# A nanobody interface on the ribosomal processing protease Prp

The nanobody covers a strand-rich surface of the ribosomal processing cysteine protease Prp, together with neighboring loops and the edge of a helix. Leucine, isoleucine and tyrosine side chains lie here among arginines, lysines and glutamates. All structures and binding outcomes below are computed, and none has been tested by experiment.

Target sequence: MVEITYREIRNGFELKAEGHCRYAEKGKDIACAGVSTLIVALAKTLEENENKLKIPALIIVEDGYALICAYPKKRYYKEIASAFETVKQGVSWLSEEFEKNVKKLF

Starting nanobody sequence: QVQLQESGGGLVQAGGSLRLSCAASGRISDNFLMGWFRQAPGKEREFVTAIDWRFGTTNYADSVKGRFTISRDNAKNTAYLQMNSLKPEDTAVYYCAGNDIDRSPYEEDAAYWGQGTQVTVSS

Co-folded model of the target and the binder:
């Protein structure tokens, strides 16, 4: 089971993923591959938009744990929020399609 | 309660190197983020670098990438900032900061701050 949390933090956004999809051989767990793809896409988007952030995004991606925090500059708040919203929608879809493997906690 | 003790500042010529240390007294969790901010006279405090305590993942401001290296020694509860190829623009008071990883690594949101150490880079 992979659990996904999202929250607005002071002046920023936090997305966290914890756990394992217990079934996974490398590349064979569709639910985990979907979550990993969303995490990587968000991370790369934030890296490409680093000039719109107060500091570089905090990006931790480890086996069984991922954390992304971003602190947008005021003028870019909605743009960065939209990137997180896209990922939230992807997570919501995965949690419905793979409810035994992905749990949305937001 | 955690207290942060900084050391290692000083005066150095441009192109030189310094190493800062930040020792935490007290217990810190695996979900701890430790790093440095700096403040030049008349400027706002700015992020320099941070390291997460659990995985050792590092983050650097663009202005210091390739010149500064953060590391940690979990056994000593100490983070180190190696500063190489120093420039006059690096002159500032350097503040060690620590916080839970789930909180902002920024400014007023840091739960713990060191006293600050002066770094002066002469031309």
């Amino acid at each position: 089971m992979v659990e996904i949390t999202y929250r607005e933090i002071r002046n920023g956004f936090e997305l966290k993923a914890e756990g394992h999809c217990r079934y996974a051989e490398k590349g064979k767990d569709i639910a985990c591959a979907g979550v990993s793809t969303l995490i990587v896409a968000l991370a790369k988007t934030l890296e490409e938009n680093e000039n719109k952030l107060k500091i570089p995004a905090l990006i931790i991606v480890e086996d069984g744990y991922a954390l992304i925090c971003a602190y947008p500059k005021k003028r870019y708040y909605k743009e960065i929020a939209s990137a997180f919203e896209t990922v939230k929608q992807g997570v919501s879809w995965l949690s419905e399609e793979f409810e035994k493997n992905v749990k949305k906690l937001f | 309660q955690v207290q942060l003790q900084e050391s290692g500042g000083g005066l150095v010529q441009a192109g030189g190197s310094l190493r800062l240390s930040c020792a935490a007294s007290g217990r810190i969790s695996d979900n701890f983020l430790m790093g440095w901010f700096r403040q030049a006279p008349g400027k706002e405090r700015e992020f320099v670098t941070a390291i997460d305590w659990r995985f050792g993942t590092t983050n650097y401001a663009d202005s210091v990438k390739g010149r500064f290296t953060i590391s940690r020694d979990n056994a000593k509860n100490t983070a180190y900032l190696q500063m190489n190829s120093l420039k006059p623009e690096d002159t500032a008071v350097y503040y060690c900061a620590g916080n839970d990883i789930d909180r902002s690594p920024y400014e007023e949101d840091a739960a713990y701050w060191g006293q600050g150490t002066q770094v002066t880079v002469s031309s």

Residues are numbered sequentially along each chain, not by an antibody scheme. All replacements are in the binder. Each variant is made from and compared with the reference, the best design up to that point.

## CDR contacts around target Leu58 and Tyr71

For the binder carrying L33I/S104G, the predicted association with the target is favored over that of the starting design. In CDR1, Leu33 only grazes target Leu58, whereas Ile33 packs against it, perhaps because its branching fits better. In CDR3, Gly104 remains at the fringe, near target Arg7 and Tyr71, and in CDR2, Asn59 gains packing against target Pro56. The two effects cannot be separated, and both replacements enter the reference.

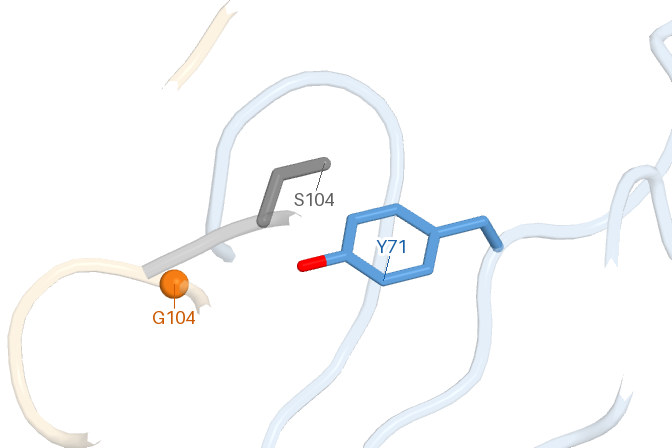
S104G beside target Tyr71, with the old side chain in gray, the new residue in orange and the target in blue. Here and below, any dashes link polar atoms that lie close in one sampled model; a bond that most other predictions lack is treated as absent in the text.

I33Y/D102S/R103T, when compared with the reference, produces looser predicted binding. Binder Tyr33 does not hold the contact with target Leu58. In CDR3, Asp102 gives up a salt bridge to target Lys16 and a backbone hydrogen bond to target Arg7, and Ser102 instead bonds backbone to backbone with target Arg10. Position 103 stays peripheral. New hydrogen bonds to target Asn11 and Tyr71 apparently fail to repay the lost packing and charge pairing, and the reference stands.

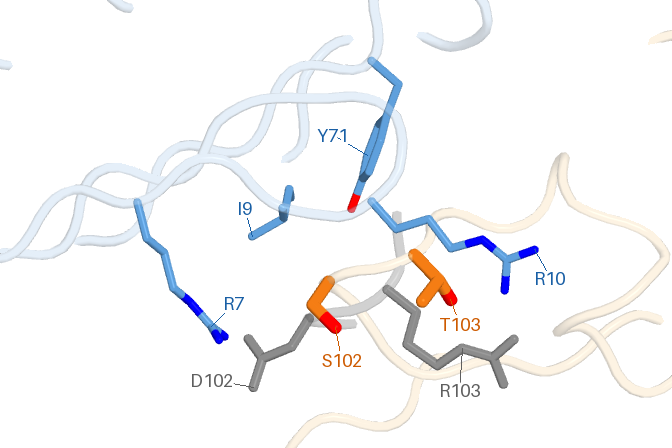
D102S/R103T near target Arg7, Ile9, Arg10 and Tyr71, with the old binder laid onto the new pose.

Our model suggests that I33N/N59L/Y106D greatly hinders recognition of the target. No reliable pose emerges, so only the former contacts offer an explanation. Binder Ile33 and Tyr106 both lie against target Leu58, and Tyr106 also meets target Ile55 and Tyr71. Asparagine and aspartate may suit these nonpolar contacts poorly, while Leu59 lacks the amide of Asn59, which hydrogen-bonds to the target backbone at Pro56 and Ala57.

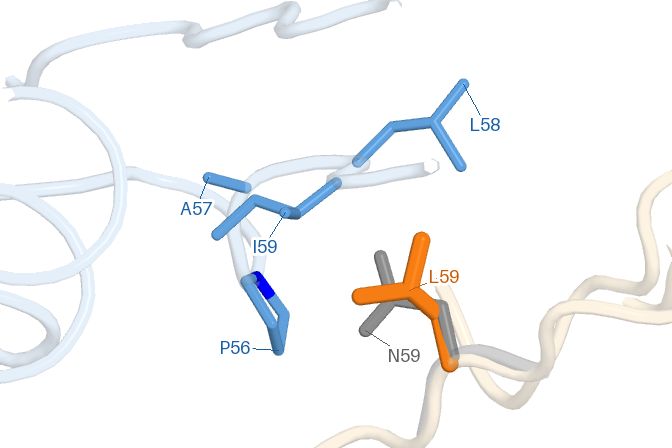
N59L laid onto the earlier pose, beside target Pro56, Ala57, Leu58 and Ile59.

The I101V/P105Y form of the binder is predicted to grip the target less tightly. In CDR3, Val101 retains contact with target Leu67 and adds Leu58. Binder Tyr105 makes a backbone hydrogen bond to target Tyr71 but loses the proline's packing against target Leu58 and Cys69. That loss or the smaller side chain at 101 could be responsible, and the pair is discarded.

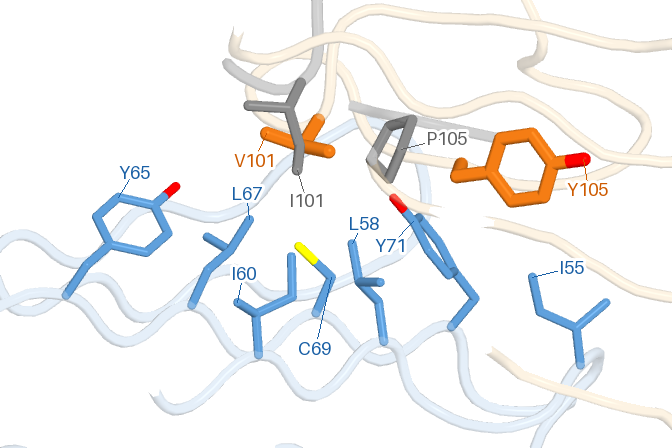
I101V/P105Y among target residues including Leu58, Leu67, Cys69 and Tyr71.

If D52L/T57G/Y106R is made, the binder is expected to bind the target far worse. The complex cannot be modeled with confidence. In the reference, CDR2 residues Asp52 and Thr57 both rest on target Ile60, and glycine leaves no side chain for that contact. Arginine at binder position 106 would also bring positive charge toward target Arg10 and Lys54.

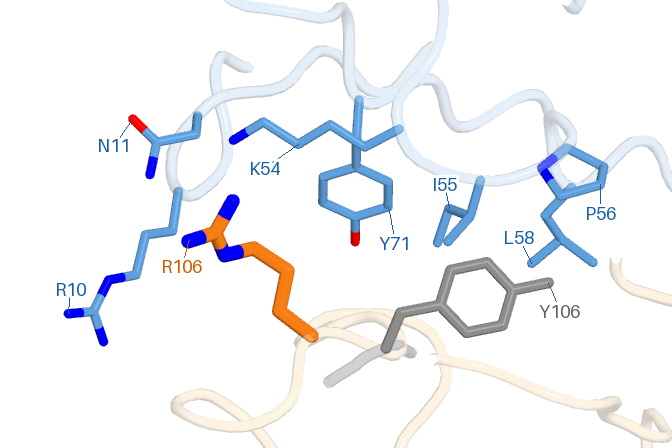
Y106R laid onto the earlier pose, near target Arg10, Lys54, Ile55, Leu58 and Tyr71.

The I33G/D102Y/Y106T variant probably binds much less strongly, according to the model, which again finds no dependable placement. The replacements remove the CDR1 side chain that meets target Leu58, the acidic partner of target Lys16, and the ring that covers target Ile55, Leu58 and Tyr71. Any of these losses could contribute.

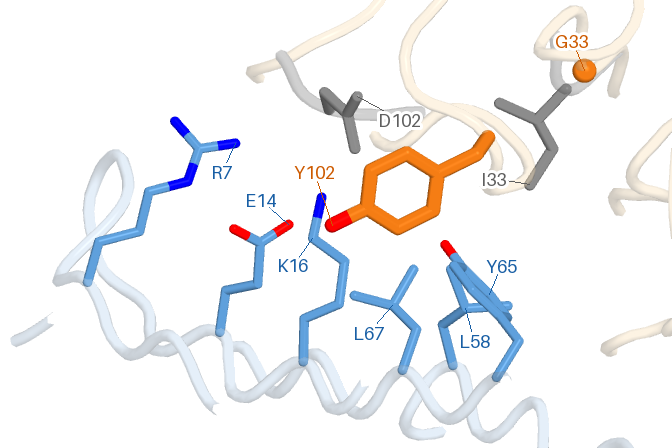
I33G/D102Y laid onto the earlier pose, near target Arg7, Glu14, Lys16 and Leu58.

## The target's Ile60 strand and Arg10 and Lys54 loops

For the binder carrying N59W/P105Y, the computed association is strongly favored over the reference, which still carries only L33I/S104G. In CDR2, Trp59 keeps the hydrogen bond to the backbone of target Ala57, gives up the contacts with Pro56, and packs against target Leu58 and Ile60. An indole plausibly suits this site because it combines a hydrogen-bond donor with a broad nonpolar face. Binder Tyr105 again trades packing for a backbone bond to target Tyr71. In the framework, Phe37 gains contact with target Ile55, while Lys65 loses its salt bridge to target Glu50. P105Y has now appeared in both a loss and a gain, so its own effect is unresolved. Both replacements are carried forward.

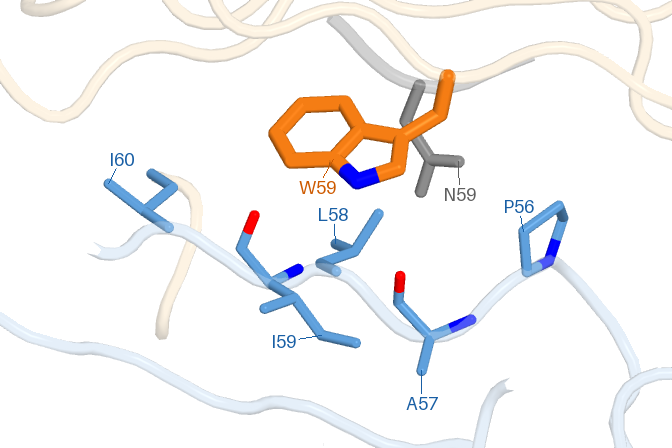
N59W beside the target segment from Pro56 to Ile60.

D52F/Y106Q/A110I, when compared with this new reference, produces tighter modeled binding. Binder Tyr106 no longer has a stable contact in this background, whereas Gln106 hydrogen-bonds to target Lys54 and the Arg10 backbone and lies against Tyr71. Binder Phe52 keeps the contact with target Ile60, probably a better match for a ring than for a carboxylate, and binder Ile110 makes no lasting contact. Salt bridges form from binder Lys65 to target Glu50 and from binder Glu108 to target Lys54, although binder Ile33 and Phe37 lose their packing and Asp102 loses a salt bridge to target Arg7. All three replacements join the reference.

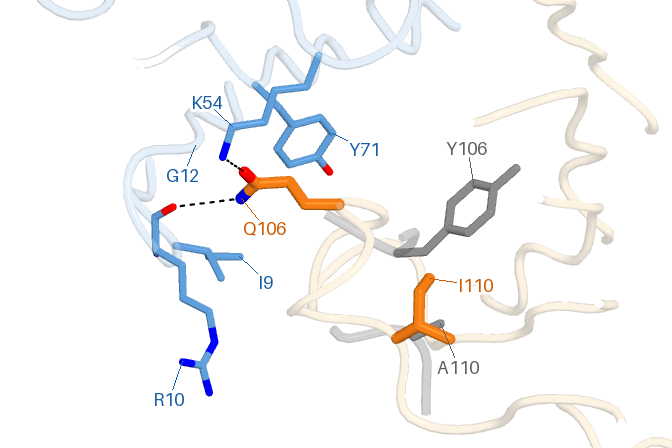
Y106Q/A110I with target Ile9, Arg10, Gly12, Lys54 and Tyr71.

Our model suggests that I33S/Q106R severely hinders recognition of the target. Binder Arg106 retains the bond to the target Arg10 backbone, but its charge lies close to target Arg10 and Lys54. Lys54 loses both its hydrogen bond from position 106 and its salt bridge with binder Glu108. Repulsion is a plausible cause, although Ser33 also drops a faint contact with target Leu58 and binder Trp59 leaves target Ile60. New contacts from binder Tyr105 do not appear to compensate.

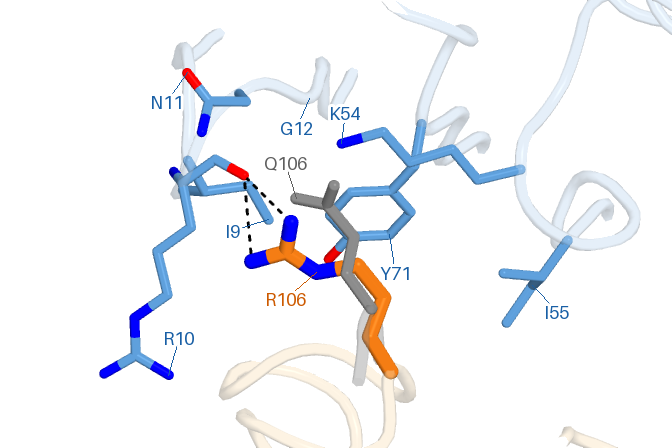
Q106R among target residues including Arg10, Lys54 and Tyr71.

The N31F/F55I/Y105W form is predicted to grip the target much less tightly, and its position on the target is uncertain. In the reference, CDR2 Phe55 spans target Ile60, Glu62 and Tyr65, a surface that isoleucine may be too small to cover. Added bulk could also matter at binder position 31, which skims target Tyr65, or at 105, whose backbone bonds to target Tyr71.

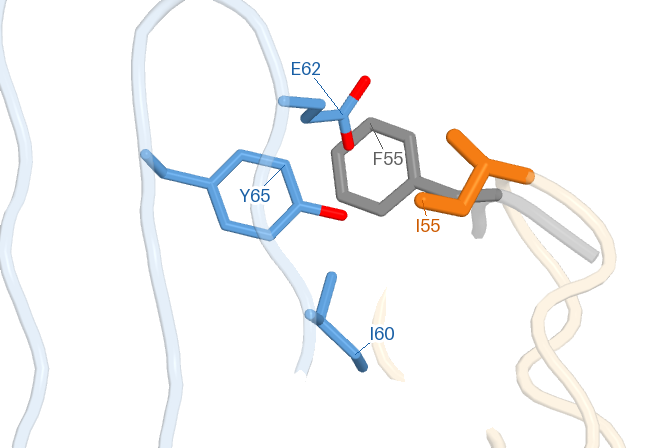
F55I with target Ile60, Glu62 and Tyr65.

If T57F/R103W is made, the binder is expected to bind far worse. Binder Phe57 meets target Ile60 as threonine does, and Trp103, like arginine, only brushes the target near Ile9. The contacts do not explain this result.

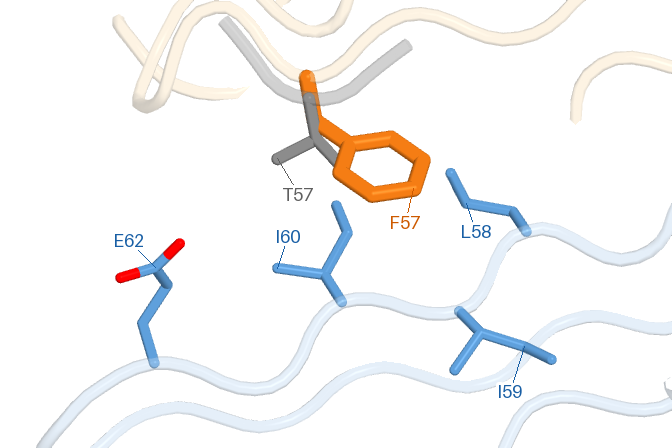
T57F with target Leu58, Ile59, Ile60 and Glu62.

## CDR3 opposite target Arg7, Arg10 and Lys16

By prediction, the F55L/D102S/D109Q variant probably binds much less strongly. Binder Ser102 preserves the backbone bond to target Arg7 and removes a negative charge near target Glu14, but it cannot form the salt bridge to Lys16. Binder Gln109 likewise loses the bridge to target Arg10, and Leu55 scarcely reaches the patch that phenylalanine covers. A new salt bridge from binder Arg54 to target Glu62 seems insufficient to offset these losses.

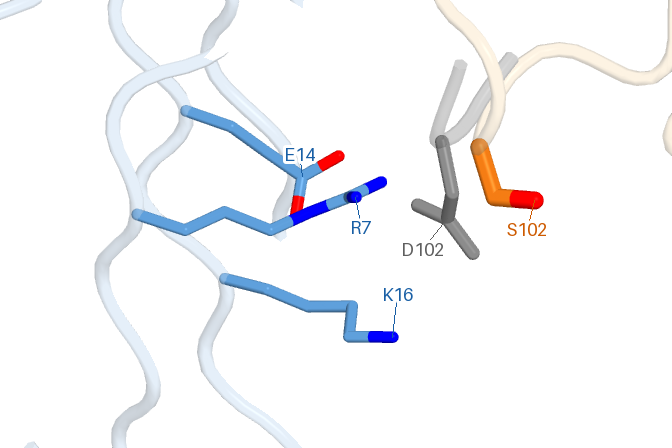
D102S with target Arg7, Glu14 and Lys16.

For the binder carrying F52R/D109Y, the predicted association is strongly disfavored relative to the reference, and the nanobody docks differently. Binder position 52 leaves target Ile60 to pair with Glu50, while position 109 exchanges its salt bridge to target Arg10 for packing against Leu58 and Ile60. Each new side chain finds a chemically suitable partner, but apparently at the expense of the wider interface.

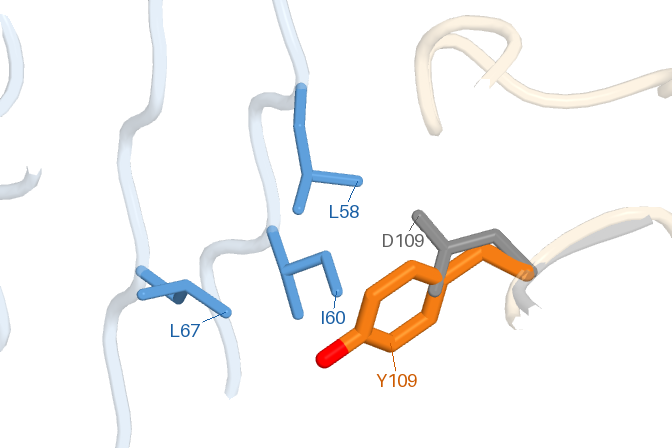
D109Y near target Leu58, Ile60 and Leu67, with the old binder laid onto the new pose.

D102L/G104S/D109R, when compared with the reference, produces far looser computed binding, with no well-defined complex. Binder Leu102 cannot pair with target Lys16, and Arg109 would face target Arg10 with a like charge. Serine at binder position 104 restores the starting residue, and its share in the outcome is unknown.

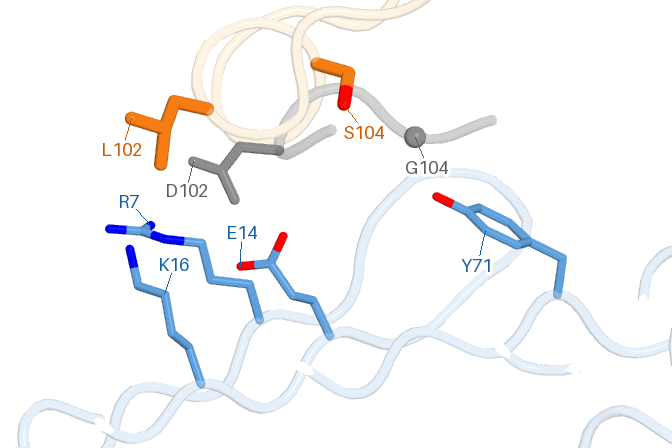
D102L/G104S with target Arg7, Glu14, Lys16 and Tyr71.

Our model suggests that D102F/G104R greatly hinders recognition of the target, and it yields no trustworthy pose. Target Lys16 again loses its acidic partner. Binder Gly104 lies lightly against target Ile9 and Tyr71, where arginine may crowd the loop and add positive charge beside an already basic surface.

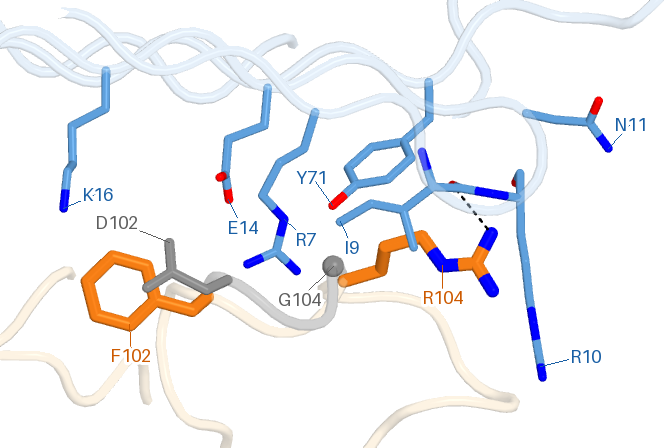
D102F/G104R with target residues including Arg7, Ile9, Arg10, Lys16 and Tyr71.

The D102Q/G104D/Y105R form is predicted to grip the target far less tightly. The pose shifts, leaving binder Gln102 only glancing contacts with target Arg7 and Lys16, and the acid at 104 does not take over the salt bridge. Binder Arg105 loses the backbone bond to target Tyr71. The links from binder Gln106 to target Arg10 and binder Lys65 to target Glu50 also disappear, and new contacts with target Ile55 and Tyr65 evidently fall short.

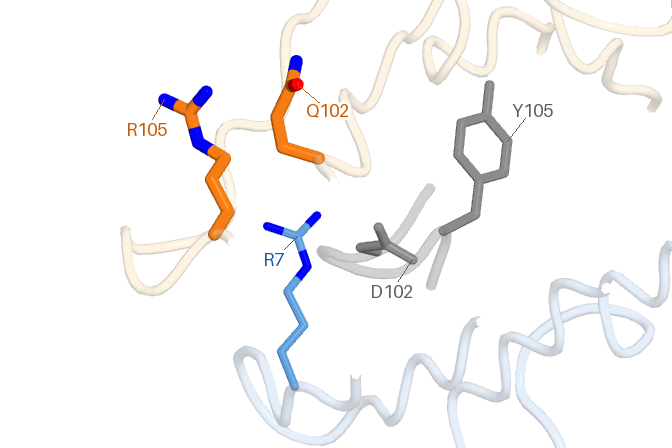
D102Q/Y105R near target Arg7, with the old binder laid onto the new pose.

## The interface as a whole

The best design is L33I/D52F/N59W/S104G/P105Y/Y106Q/A110I. It is predicted to bind far better than the starting nanobody, and its interface is modeled with confidence.

Final sequence: QVQLQESGGGLVQAGGSLRLSCAASGRISDNFIMGWFRQAPGKEREFVTAIFWRFGTTWYADSVKGRFTISRDNAKNTAYLQMNSLKPEDTAVYYCAGNDIDRGYQEEDIAYWGQGTQVTVSS

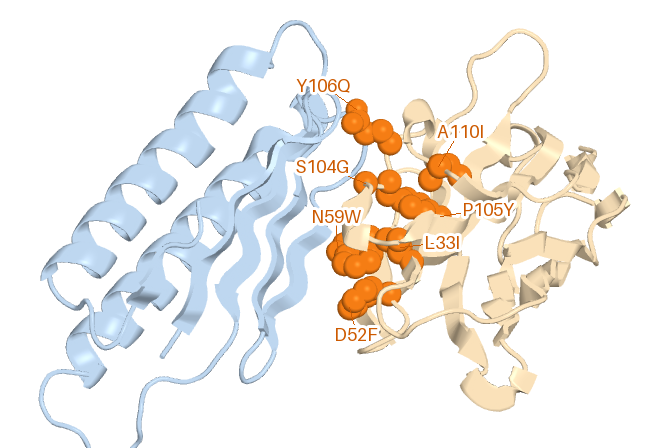
The final complex, with the target in pale blue, the binder in pale orange and side chains that differ from the start as orange spheres.

Because no replacement is tested alone, the preferences of individual positions are inferences. The predictions favor nonpolar cover for target Leu58, Ile60, Tyr65 and Leu67, supplied by the binder's aromatic Phe52, Phe55 and Trp59 along with the smaller Thr57 and Ile101. Framework Phe47 covers target Ile55 and Pro56. Around this patch, they favor binder acids at 102, 108 and 109, facing target Lys16, Lys54 and Arg10 respectively, and binder Lys65 opposite target Glu50. A neutral amide at binder position 106, glycine at 104 and the backbone bond from Tyr105 to target Tyr71 complete the arrangement.

The predictions disfavor combinations that remove binder Asp102 or Asp109, shrink Phe55 to an aliphatic side chain, enlarge positions 57 and 103 together, or place arginine at 52, 104, 105, 106 or 109. In these models, Prp prefers an aromatic CDR2 on its hydrophobic strand and an acidic, hydrogen-bonding CDR3 against its basic residues.